The target was a BON domain-containing protein from an unclassified Rhizobium.

Target sequence: MVMPERNFHGLRPQSDLETPNGASLETRVANALAKDGSLDASNIVVIDVNGQITLRGAVSSKAEARRATEVAGSIDGVSSIVNDLEIVAGNG

Starting nanobody binder, numbered sequentially along the chain: QVQLVESGGGLVQPGGSLRLSCAASGFTFSDYSMNWYRQVPGQGLEWVTSIYISGLAEYADSVKGRFTVSRDNPKSTVSLQMNSLKPEDTGVYYCMALTVLYGITEHWGQGTQVTVSS

Modelled complex:
């Protein structure tokens, strides 16, 4: 006779088996970039692989690319950063 | 209450060395990434180096191999060791502290002058 190891009957919330509280690292970095008033993050894609953050896409200046890297590096859990952003003049 | 104070600038000949320091107070230093920028005469601010809360350091291409950034969280200081200085390194050096913990917050120091001249 075999009893299911999952014995929670709909009332035991998935929150006990949930992903960790708080946003994923990728989401936390993306949110910080979106909130930064010194850069336009709308064309930045954030990719996390085990704490290595890759920033891909386009920004309008070297200053914006630098700022994106600084913000990403200020997030707890980021162990390295790959800046793969292109500088696109006139990208408004 | 928040304060960043740079020191250690001065006049040095090409090939020489300087060590800059930035002393922080009024905030929890270990929660901030620390950055060095410089204002070169006739140009805007230029990023020099960053040292993140993880301890990861990044350098501008123009200073890699010559400059070393370090932080001492117990003393609330960040330091910049500058070796093999060139006239192109002349400028006012600012430290900047950045955190994302409660929204994007940044603090800037007053700057310290570095002059590299023969």
């Amino acid at each position: 006779m075999v009893m299911p190891e999952r014995n929670f009957h709909g009332l035991r919330p998935q929150s006990d088996l949930e992903t960790p509280n708080g946003a994923s690292l990728e989401t936390r970095v993306a949110n910080a970039l979106a909130k930064d008033g010194s850069l336009d993050a709308s064309n930045i894609v954030v990719i996390d692989v085990n704490g290595q953050i890759t920033l891909r896409g386009a920004v309008s200046s070297k200053a914006e690319a630098r700022r994106a890297t600084e913000v990403a590096g200020s997030i707890d859990g980021v162990s390295s950063i790959v800046n793969d952003l292109e500088i696109v003049a006139g990208n408004g | 209450q928040v304060q960043l104070v740079e020191s250690g600038g001065g006049l040095v000949q090409p090939g020489g060395s300087l060590r800059l320091s930035c002393a922080a107070s009024g905030f929890t230093f270990s929660d901030y990434s620390m950055n060095w920028y410089r204002q070169v005469p006739g140009q805007g601010l230029e990023w020099v180096t960053s040292i993140y809360i993880s301890g990861l350091a990044e350098y501008a291409d123009s200073v890699k191999g010559r400059f070393t950034v370090s932080r001492d969280n117990p003393k609330s200081t960040v330091s910049l060791q500058m070796n093999s200085l060139k006239p192109e390194d002349t400028g006012v050096y600012y430290c900047m502290a950045l955190t994302v913990l409660y929204g994007i917050t940044e603090h800037w120091g007053q700057g310290t002058q570095v002059t590299v001249s023969s």

All structures and binding changes here were predicted by computation, not measured.

The first mutant was p.Ser54Arg + p.Leu98Phe + p.Val100Pro. The binder's Ser54, in CDR2, had only grazed target Val78. In CDR3, Leu98 had rested on target Glu70 and Val71, and Val100 on Ser74 and Ile75. What these changes produced was weaker predicted binding, so the starting design remained the current lead. Arg54 formed a salt bridge with target Asp76, Phe98 extended its reach to Arg67 and Ser74, and Pro100 traded Ile75 for Ala32. These largely favorable-looking contacts did not explain the decline.

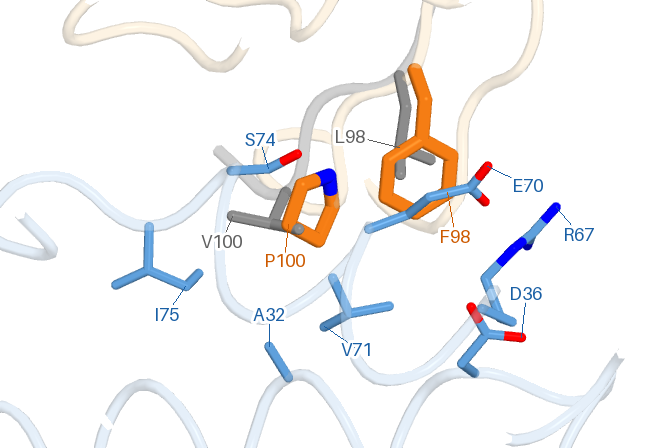
The binder's p.Leu98Phe and p.Val100Pro near target Ala32, Arg67, Glu70, Val71, Ser74 and Ile75, with old side chains gray, new ones orange and target residues blue. Each close-up shows one of several predicted models, with close polar atoms joined by dashes; a bond that most other predictions lack is treated as absent in the text.

The change p.Val100Pro was then tried alone, replacing the valine that lay where the target's helix ended, against Ser74 and Ile75. It made the nanobody bind far worse in the prediction, with no reliable placement on the target. Proline restricts the backbone, which CDR3 may have tolerated poorly in this particular sequence.

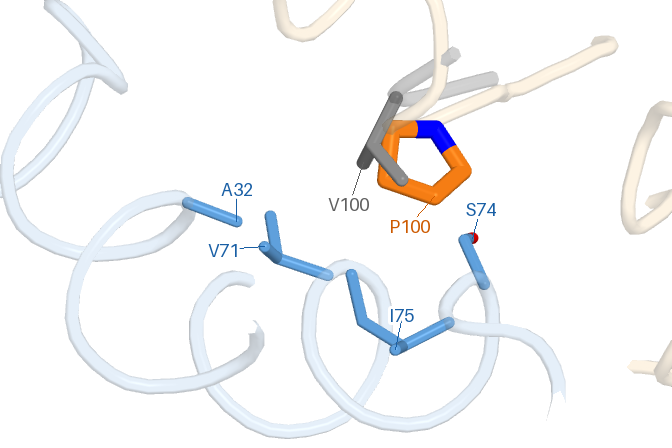
The binder's p.Val100Pro, overlaid on the lead's pose, near target Ala32, Val71, Ser74 and Ile75.

In p.Asn35Glu + p.Glu58Asp + p.Ile104Leu, the outgoing Asn35 of CDR1 had brushed target Glu70, Glu58 of CDR2 had paired with target Arg66, and Ile104 of CDR3 had leaned on target Asp36. This mutant's predicted bond with the target was far weaker than the current lead's. No trustworthy complex emerged. An acid placed beside target Glu70 could have been repelled, though the changes were not separated.

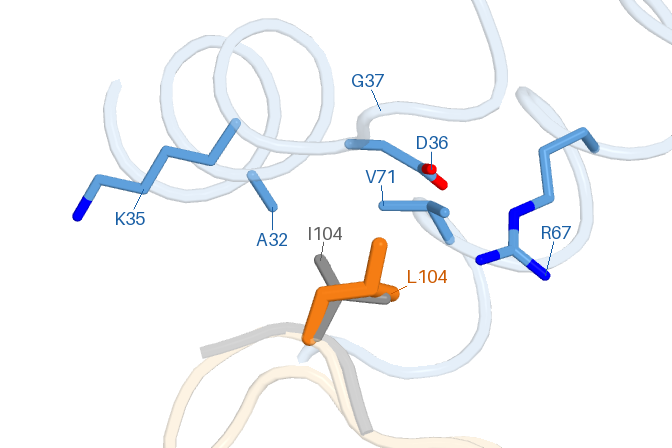
The binder's p.Ile104Leu, overlaid on the lead's pose, near target Ala32, Lys35, Asp36 and Val71.

Next came p.Ser33His + p.Ile53Asn + p.Leu98Ser. The binder's Ser33, in CDR1, had hydrogen-bonded to target Ser74, while Ile53, in CDR2, had sat against target Asp76 and Leu98 against Glu70 and Val71. When the mutant was modeled, the complex was greatly destabilized, and its arrangement was uncertain. Histidine may have crowded the serine's spot, and the other changes gave up nonpolar surface.

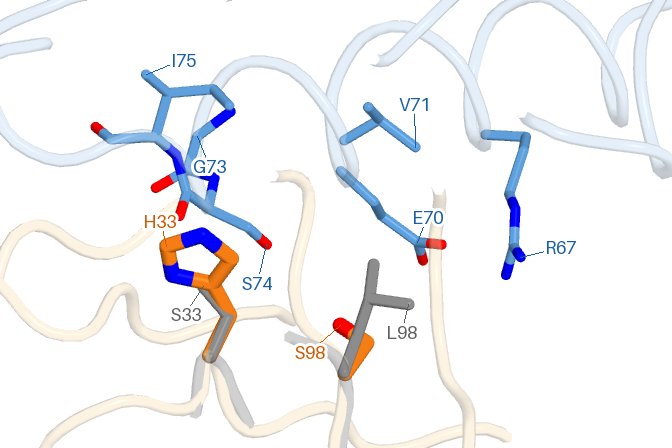
The binder's p.Leu98Ser and p.Ser33His, overlaid on the lead's pose, near target Glu70, Val71 and Ser74.

Mutant p.Leu56Phe + p.Glu58Leu + p.Leu98Phe altered Leu56 of CDR2, which had touched the target's strand at Ser80 and Ile81, along with Glu58, the partner of target Arg66, and Leu98, over target Glu70 and Val71. Predicted binding was enhanced, and this mutant became the current lead.

Phe56 spread across target Val78, Ser79, Ser80 and Ile81, and Phe98 covered Arg67, Glu70, Val71 and Ser74 on the helix. Leu58 merely skimmed target Thr69 and Ile81. The salt bridge from position 58 was gone, as were Ser33's hydrogen bond and the binder's contacts from Tyr52 to target Ile81 and from Val100 to target Ile75. Broader packing by the flat rings plausibly outweighed those losses, although no single change could be credited.

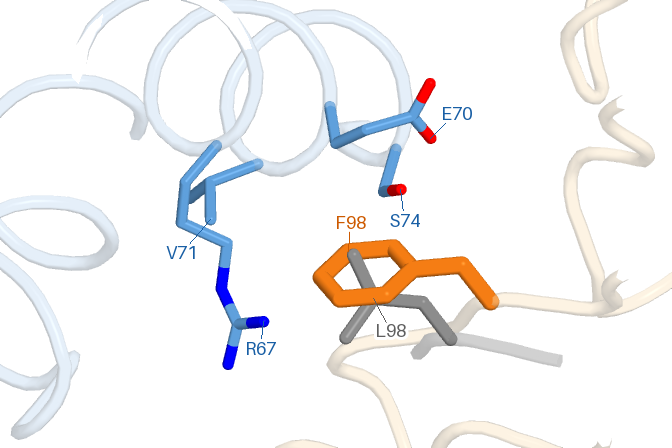
The binder's p.Leu98Phe with target Arg67, Glu70, Val71 and Ser74.

On this new background, p.Asn35Gln + p.Phe56Trp + p.Phe98His replaced the asparagine at the edge of target Glu70 and the rings covering the target's Val78 to Ile81 stretch and its helix. The result was much weaker predicted binding. No dependable pose was found. Tryptophan may have been too bulky or histidine too polar, and the longer glutamine may also have contributed.

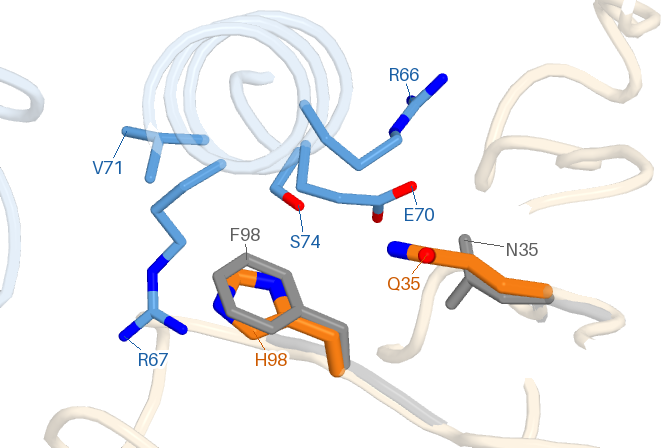
The binder's p.Phe98His and p.Asn35Gln, overlaid on the lead's pose, near target Arg67, Glu70, Val71 and Ser74.

The combination p.Tyr52Arg + p.Ser54Thr + p.Phe98Leu followed. Tyr52, in the binder's CDR2, had hydrogen-bonded to target Arg66 and lain over Gly73. Ser54 had lightly touched target Val78 and Ser79, and Phe98 had covered the helix. The changes made the nanobody a far poorer predicted binder, with no settled position. Glycine leaves room for a ring to lie close to a helix, and arginine may have lost that fit while bringing positive charge toward target Arg66.

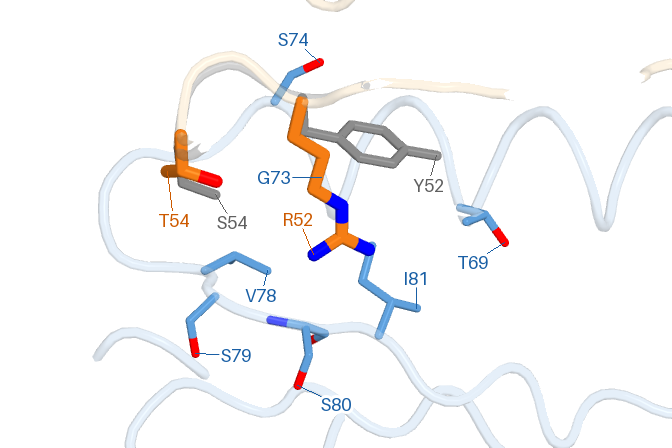
The binder's p.Tyr52Arg and p.Ser54Thr, overlaid on the lead's pose, near target Gly73, Val78, Ser79 and Ile81.

Mutant p.Ser54Leu + p.Phe56Leu + p.Glu106Tyr changed the serine skirting the target's loop, the ring on target Val78 to Ile81, and Glu106 of CDR3, which had formed a salt bridge with target Arg67. Its modeled association was far weaker than the current lead's. The pose was unresolved, but giving up a charge pair and a broad ring together was a plausible cause.

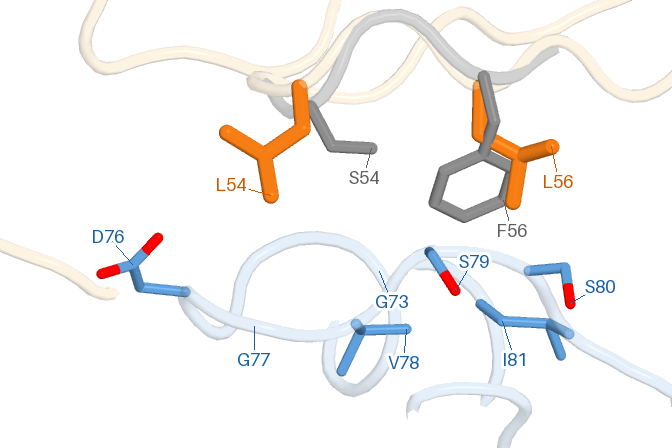
The binder's p.Phe56Leu and p.Ser54Leu, overlaid on the lead's pose, near target Asp76 through Ile81.

In p.Ser54Arg + p.Gly55Asn + p.Val100Pro, the binder's Ser54 had scarcely reached target Val78 and Ser79, Gly55 of CDR2 had made no steady contact, and Val100 had rested on target Ser74. When these changes were modeled, the complex was stabilized, and the mutant took over as the current lead.

Arg54 formed a salt bridge with target Asp76 and lay along Gly77 and Val78. Asn55 made no lasting contact, and Pro100 stayed on target Ser74. Elsewhere in the binder, Ser33 regained its hydrogen bond to target Ser74, Asn35 gained one to target Glu70, and Ile53 returned to target Asp76. Arginine's charge and long stem likely suited this acidic loop. Yet Arg54 and Pro100 had both appeared in the first mutant, so their value apparently depended on the surrounding sequence.

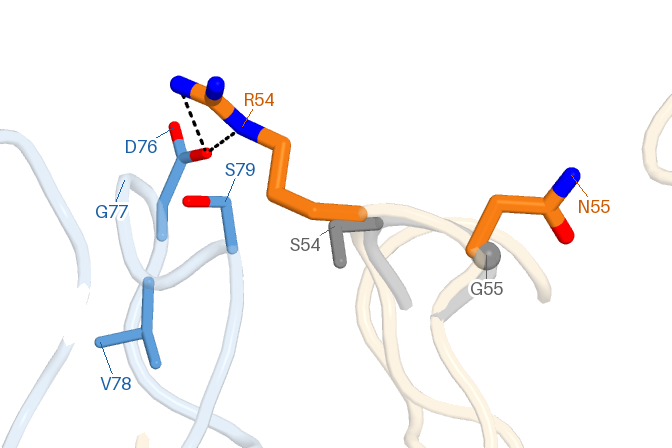
The binder's p.Ser54Arg and p.Gly55Asn beside target Asp76, Gly77, Val78 and Ser79.

Mutant p.Ser33Asp + p.Ile53Leu + p.Phe56Tyr replaced the binder's partners for target Ser74, Asp76 and the Val78 to Ile81 stretch, respectively. Predicted binding was sharply diminished. Without a credible pose, the cause remained open: aspartate brought charge to a neutral hydrogen-bonding site, leucine shifted a branch point, and tyrosine added a hydroxyl that may not have fitted.

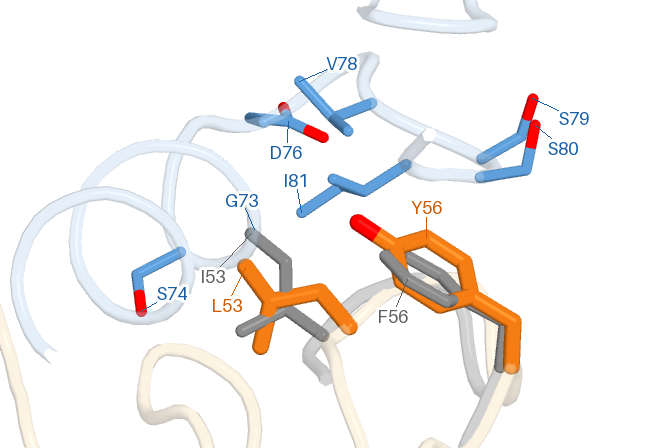
The binder's p.Phe56Tyr and p.Ile53Leu, overlaid on the lead's pose, near target Asp76 and Val78 through Ile81.

The single reversion p.Arg54Ser removed the side chain that had paired with target Asp76 and lain along Gly77 and Val78. What it produced was far weaker predicted binding. Ser54 hydrogen-bonded to the backbone of target Val78, but the salt bridge vanished, as did the binder's hydrogen bonds from Ser33 to target Ser74 and from Asn35 and Tyr52 to target Glu70. This isolated Arg54 as important in the current lead, probably as an anchor that kept other residues aligned.

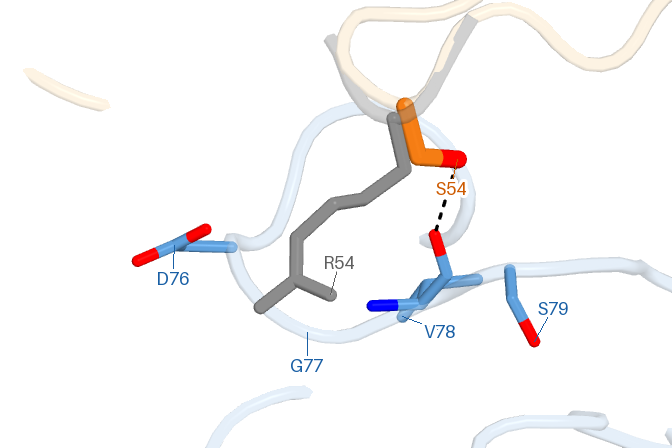
The binder's p.Arg54Ser beside target Asp76, Gly77, Val78 and Ser79.

Then came p.Ser50Asp + p.Ile53Pro + p.Ile104His. The binder's Ser50, in CDR2, had hydrogen-bonded to target Glu70, while Ile53 and Ile104 had leaned on target Asp76 and Asp36, respectively. These changes made the nanobody bind much worse in the model.

Asp50 paired with target Arg66 but sat close to the like-charged Glu70. Pro53 had no steady contact, and His104 touched and hydrogen-bonded to target Asp36. The binder's framework Tyr37 gained a hydrogen bond to target Glu70, but Asn35 and Tyr52 lost theirs, and Ser33 lost its bond to target Ser74. Repulsion and a reshaped CDR2 may have cost more than the new bonds returned.

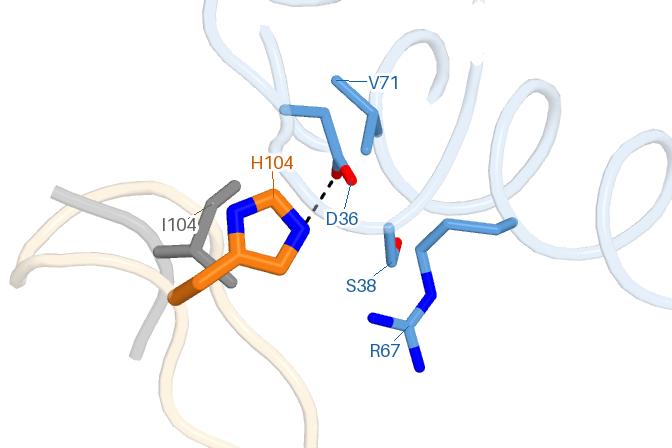
The binder's p.Ile104His with target Asp36, Ser38, Arg67 and Val71.

The change p.Leu58Ile exchanged a leucine that had only grazed target Thr69 for its isomer. The mutant's computed bond with the target was weaker than the current lead's. Ile58 brushed target Arg66 and Thr69, and contacts this faint did not account for the difference.

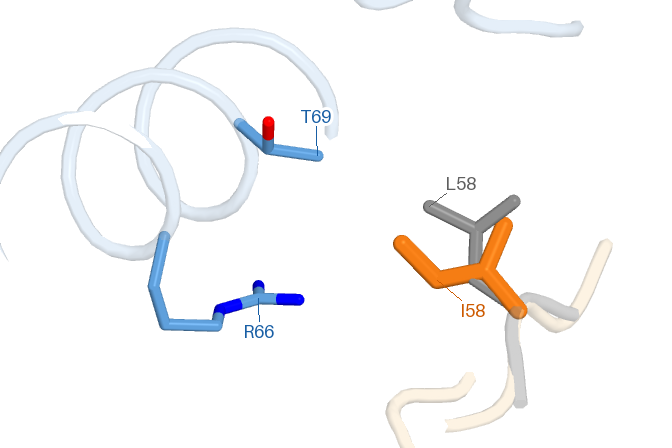
The binder's p.Leu58Ile beside target Arg66 and Thr69.

In p.Ser33Thr + p.Ile53His + p.Ile104Ala, the outgoing serine had hydrogen-bonded to target Ser74, and the isoleucines had touched target Asp76 and Asp36. Once modeled, the complex was severely destabilized and could not be placed with confidence. Alanine probably offered too little surface, while the extra methyl at position 33 or the ring at 53 may have fitted poorly.

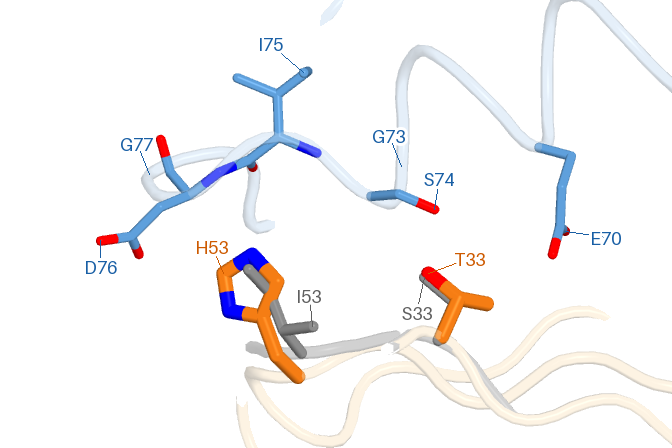
The binder's p.Ile53His and p.Ser33Thr, overlaid on the lead's pose, near target Gly73, Ser74 and Asp76.

Mutant p.Ser50Glu + p.Phe56Tyr + p.Leu58Tyr altered the serine bonded to target Glu70, the ring on target Val78 to Ile81, and the leucine near target Thr69. Predicted binding was greatly diminished, and no convincing pose remained. As with aspartate, an acid at position 50 may have been repelled by target Glu70, though either tyrosine could have shared the blame.

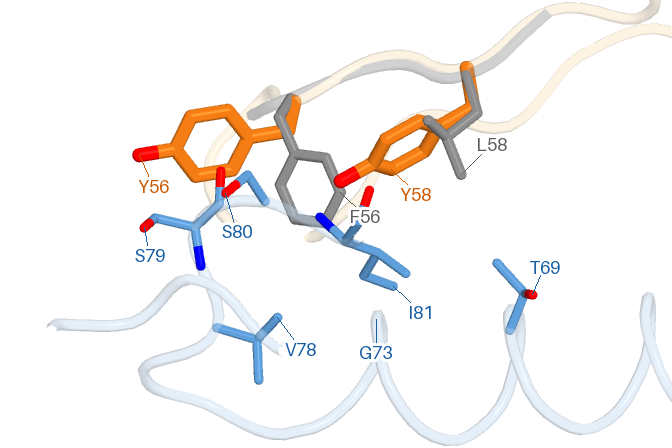
The binder's p.Phe56Tyr and p.Leu58Tyr, overlaid on the lead's pose, near target Thr69 and Val78 through Ile81.

With p.Ser33Leu + p.Leu58Tyr + p.Phe98Leu, the binder gave up its hydroxyl for target Ser74, its leucine beside Thr69, and its ring on Arg67, Glu70, Val71 and Ser74. The outcome was far weaker predicted binding, with no clear docking arrangement. Leucine at position 33 could not supply the hydrogen bond, and at 98 it likely covered less of the helix.

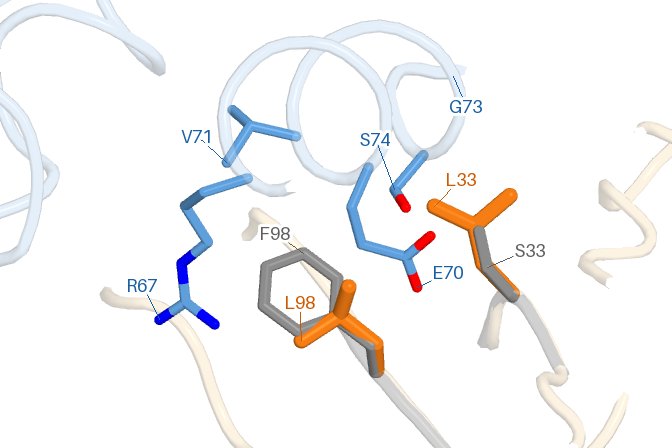
The binder's p.Phe98Leu and p.Ser33Leu, overlaid on the lead's pose, near target Arg67, Glu70, Val71 and Ser74.

On its own, p.Phe56His swapped the ring that had spanned target Val78, Ser79, Ser80 and Ile81. It made the nanobody bind far worse in the prediction, leaving no reliable pose. Histidine is smaller and more polar, so the site seemed to need phenylalanine's particular size and nonpolar face. That reading also fitted the earlier mutants carrying leucine, tyrosine or tryptophan there.

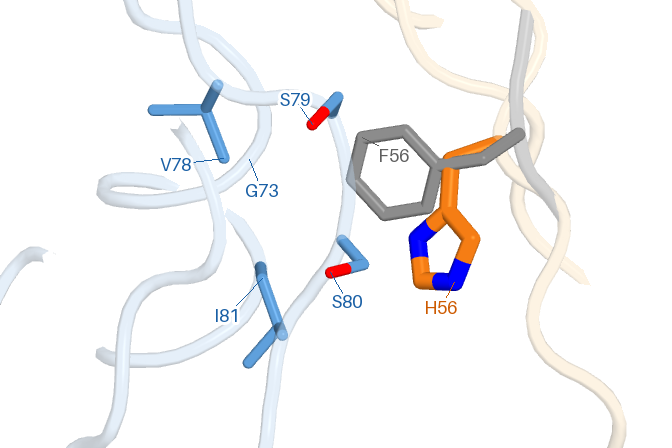
The binder's p.Phe56His, overlaid on the lead's pose, near target Gly73 and Val78 through Ile81.

Another single change, p.Ile104Phe, replaced the CDR3 isoleucine that had rested on target Asp36. This mutant's predicted bond with the target was stronger than the current lead's, and it became the new lead. Phe104 kept that contact and also reached target Ala32, Lys35 and Val71. The larger ring probably buried nonpolar surface between the target's helices that isoleucine had left uncovered.

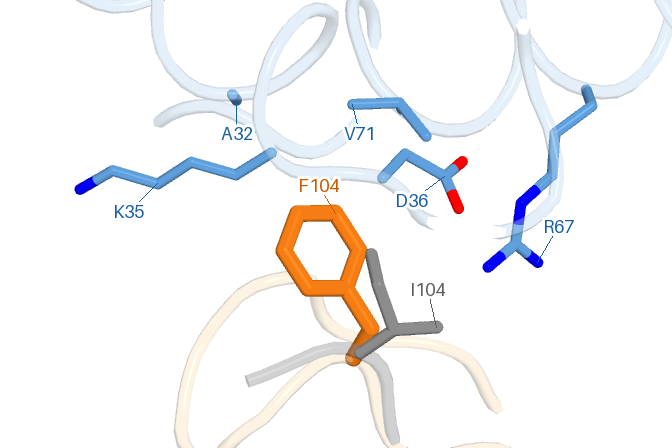
The binder's p.Ile104Phe with target Ala32, Lys35, Asp36, Arg67 and Val71.

Mutant p.Phe56Leu + p.Leu58Gln + p.Phe98Leu replaced the ring on target Val78 to Ile81, the leucine skimming target Thr69 and Ile81, and the ring on the target's Arg67 to Ser74 helix face. When it was modeled, the complex was strongly destabilized and its geometry was in doubt. Shrinking both rings probably removed too much packing, although the polar glutamine's part was unknown.

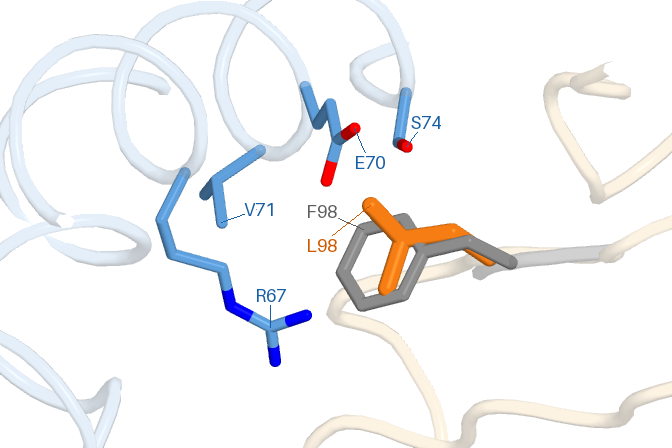
The binder's p.Phe98Leu with target Arg67, Glu70, Val71 and Ser74.

The best design overall therefore carried p.Ser54Arg + p.Gly55Asn + p.Leu56Phe + p.Glu58Leu + p.Leu98Phe + p.Val100Pro + p.Ile104Phe. It was predicted to bind far better than the starting nanobody, through a confidently modeled interface.

Final sequence: QVQLVESGGGLVQPGGSLRLSCAASGFTFSDYSMNWYRQVPGQGLEWVTSIYIRNFALYADSVKGRFTVSRDNPKSTVSLQMNSLKPEDTGVYYCMAFTPLYGFTEHWGQGTQVTVSS

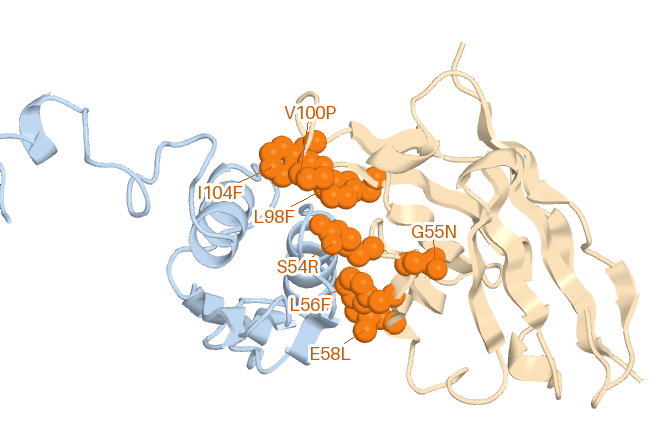
The whole final complex, with the target pale blue, the binder pale orange and side chains that differ from the start shown as orange spheres.

Against this target, the predictions favored broad nonpolar rings and a well-placed positive charge. The binder's Phe56 covered target Val78 to Ile81, Phe104 lay against target Ala32, Lys35, Asp36 and Val71, and Arg54 paired with target Asp76. Single changes supported each of these. Phe98, on the target's helix, was favored too, but was only tested alongside other changes.

Around them, the favored design kept neutral hydrogen-bonding side chains: Ser33 for target Ser74, and Asn35, Ser50 and Tyr52 for target Glu70. Tyr52 also bonded to target Arg66, on which framework Trp47 rested. Ile53 leaned on target Asp76, and Glu106 paired with target Arg67. Leucine was preferred to isoleucine at position 58, while Pro100 was acceptable only in some backgrounds.

The predictions argued against shortening Arg54 to serine or placing a polar ring at position 56. Less directly, they disfavored acids at binder positions 35 and 50 near target Glu70, replacements for Ser33 or Ile53, and smaller or more polar side chains at 98 and 104.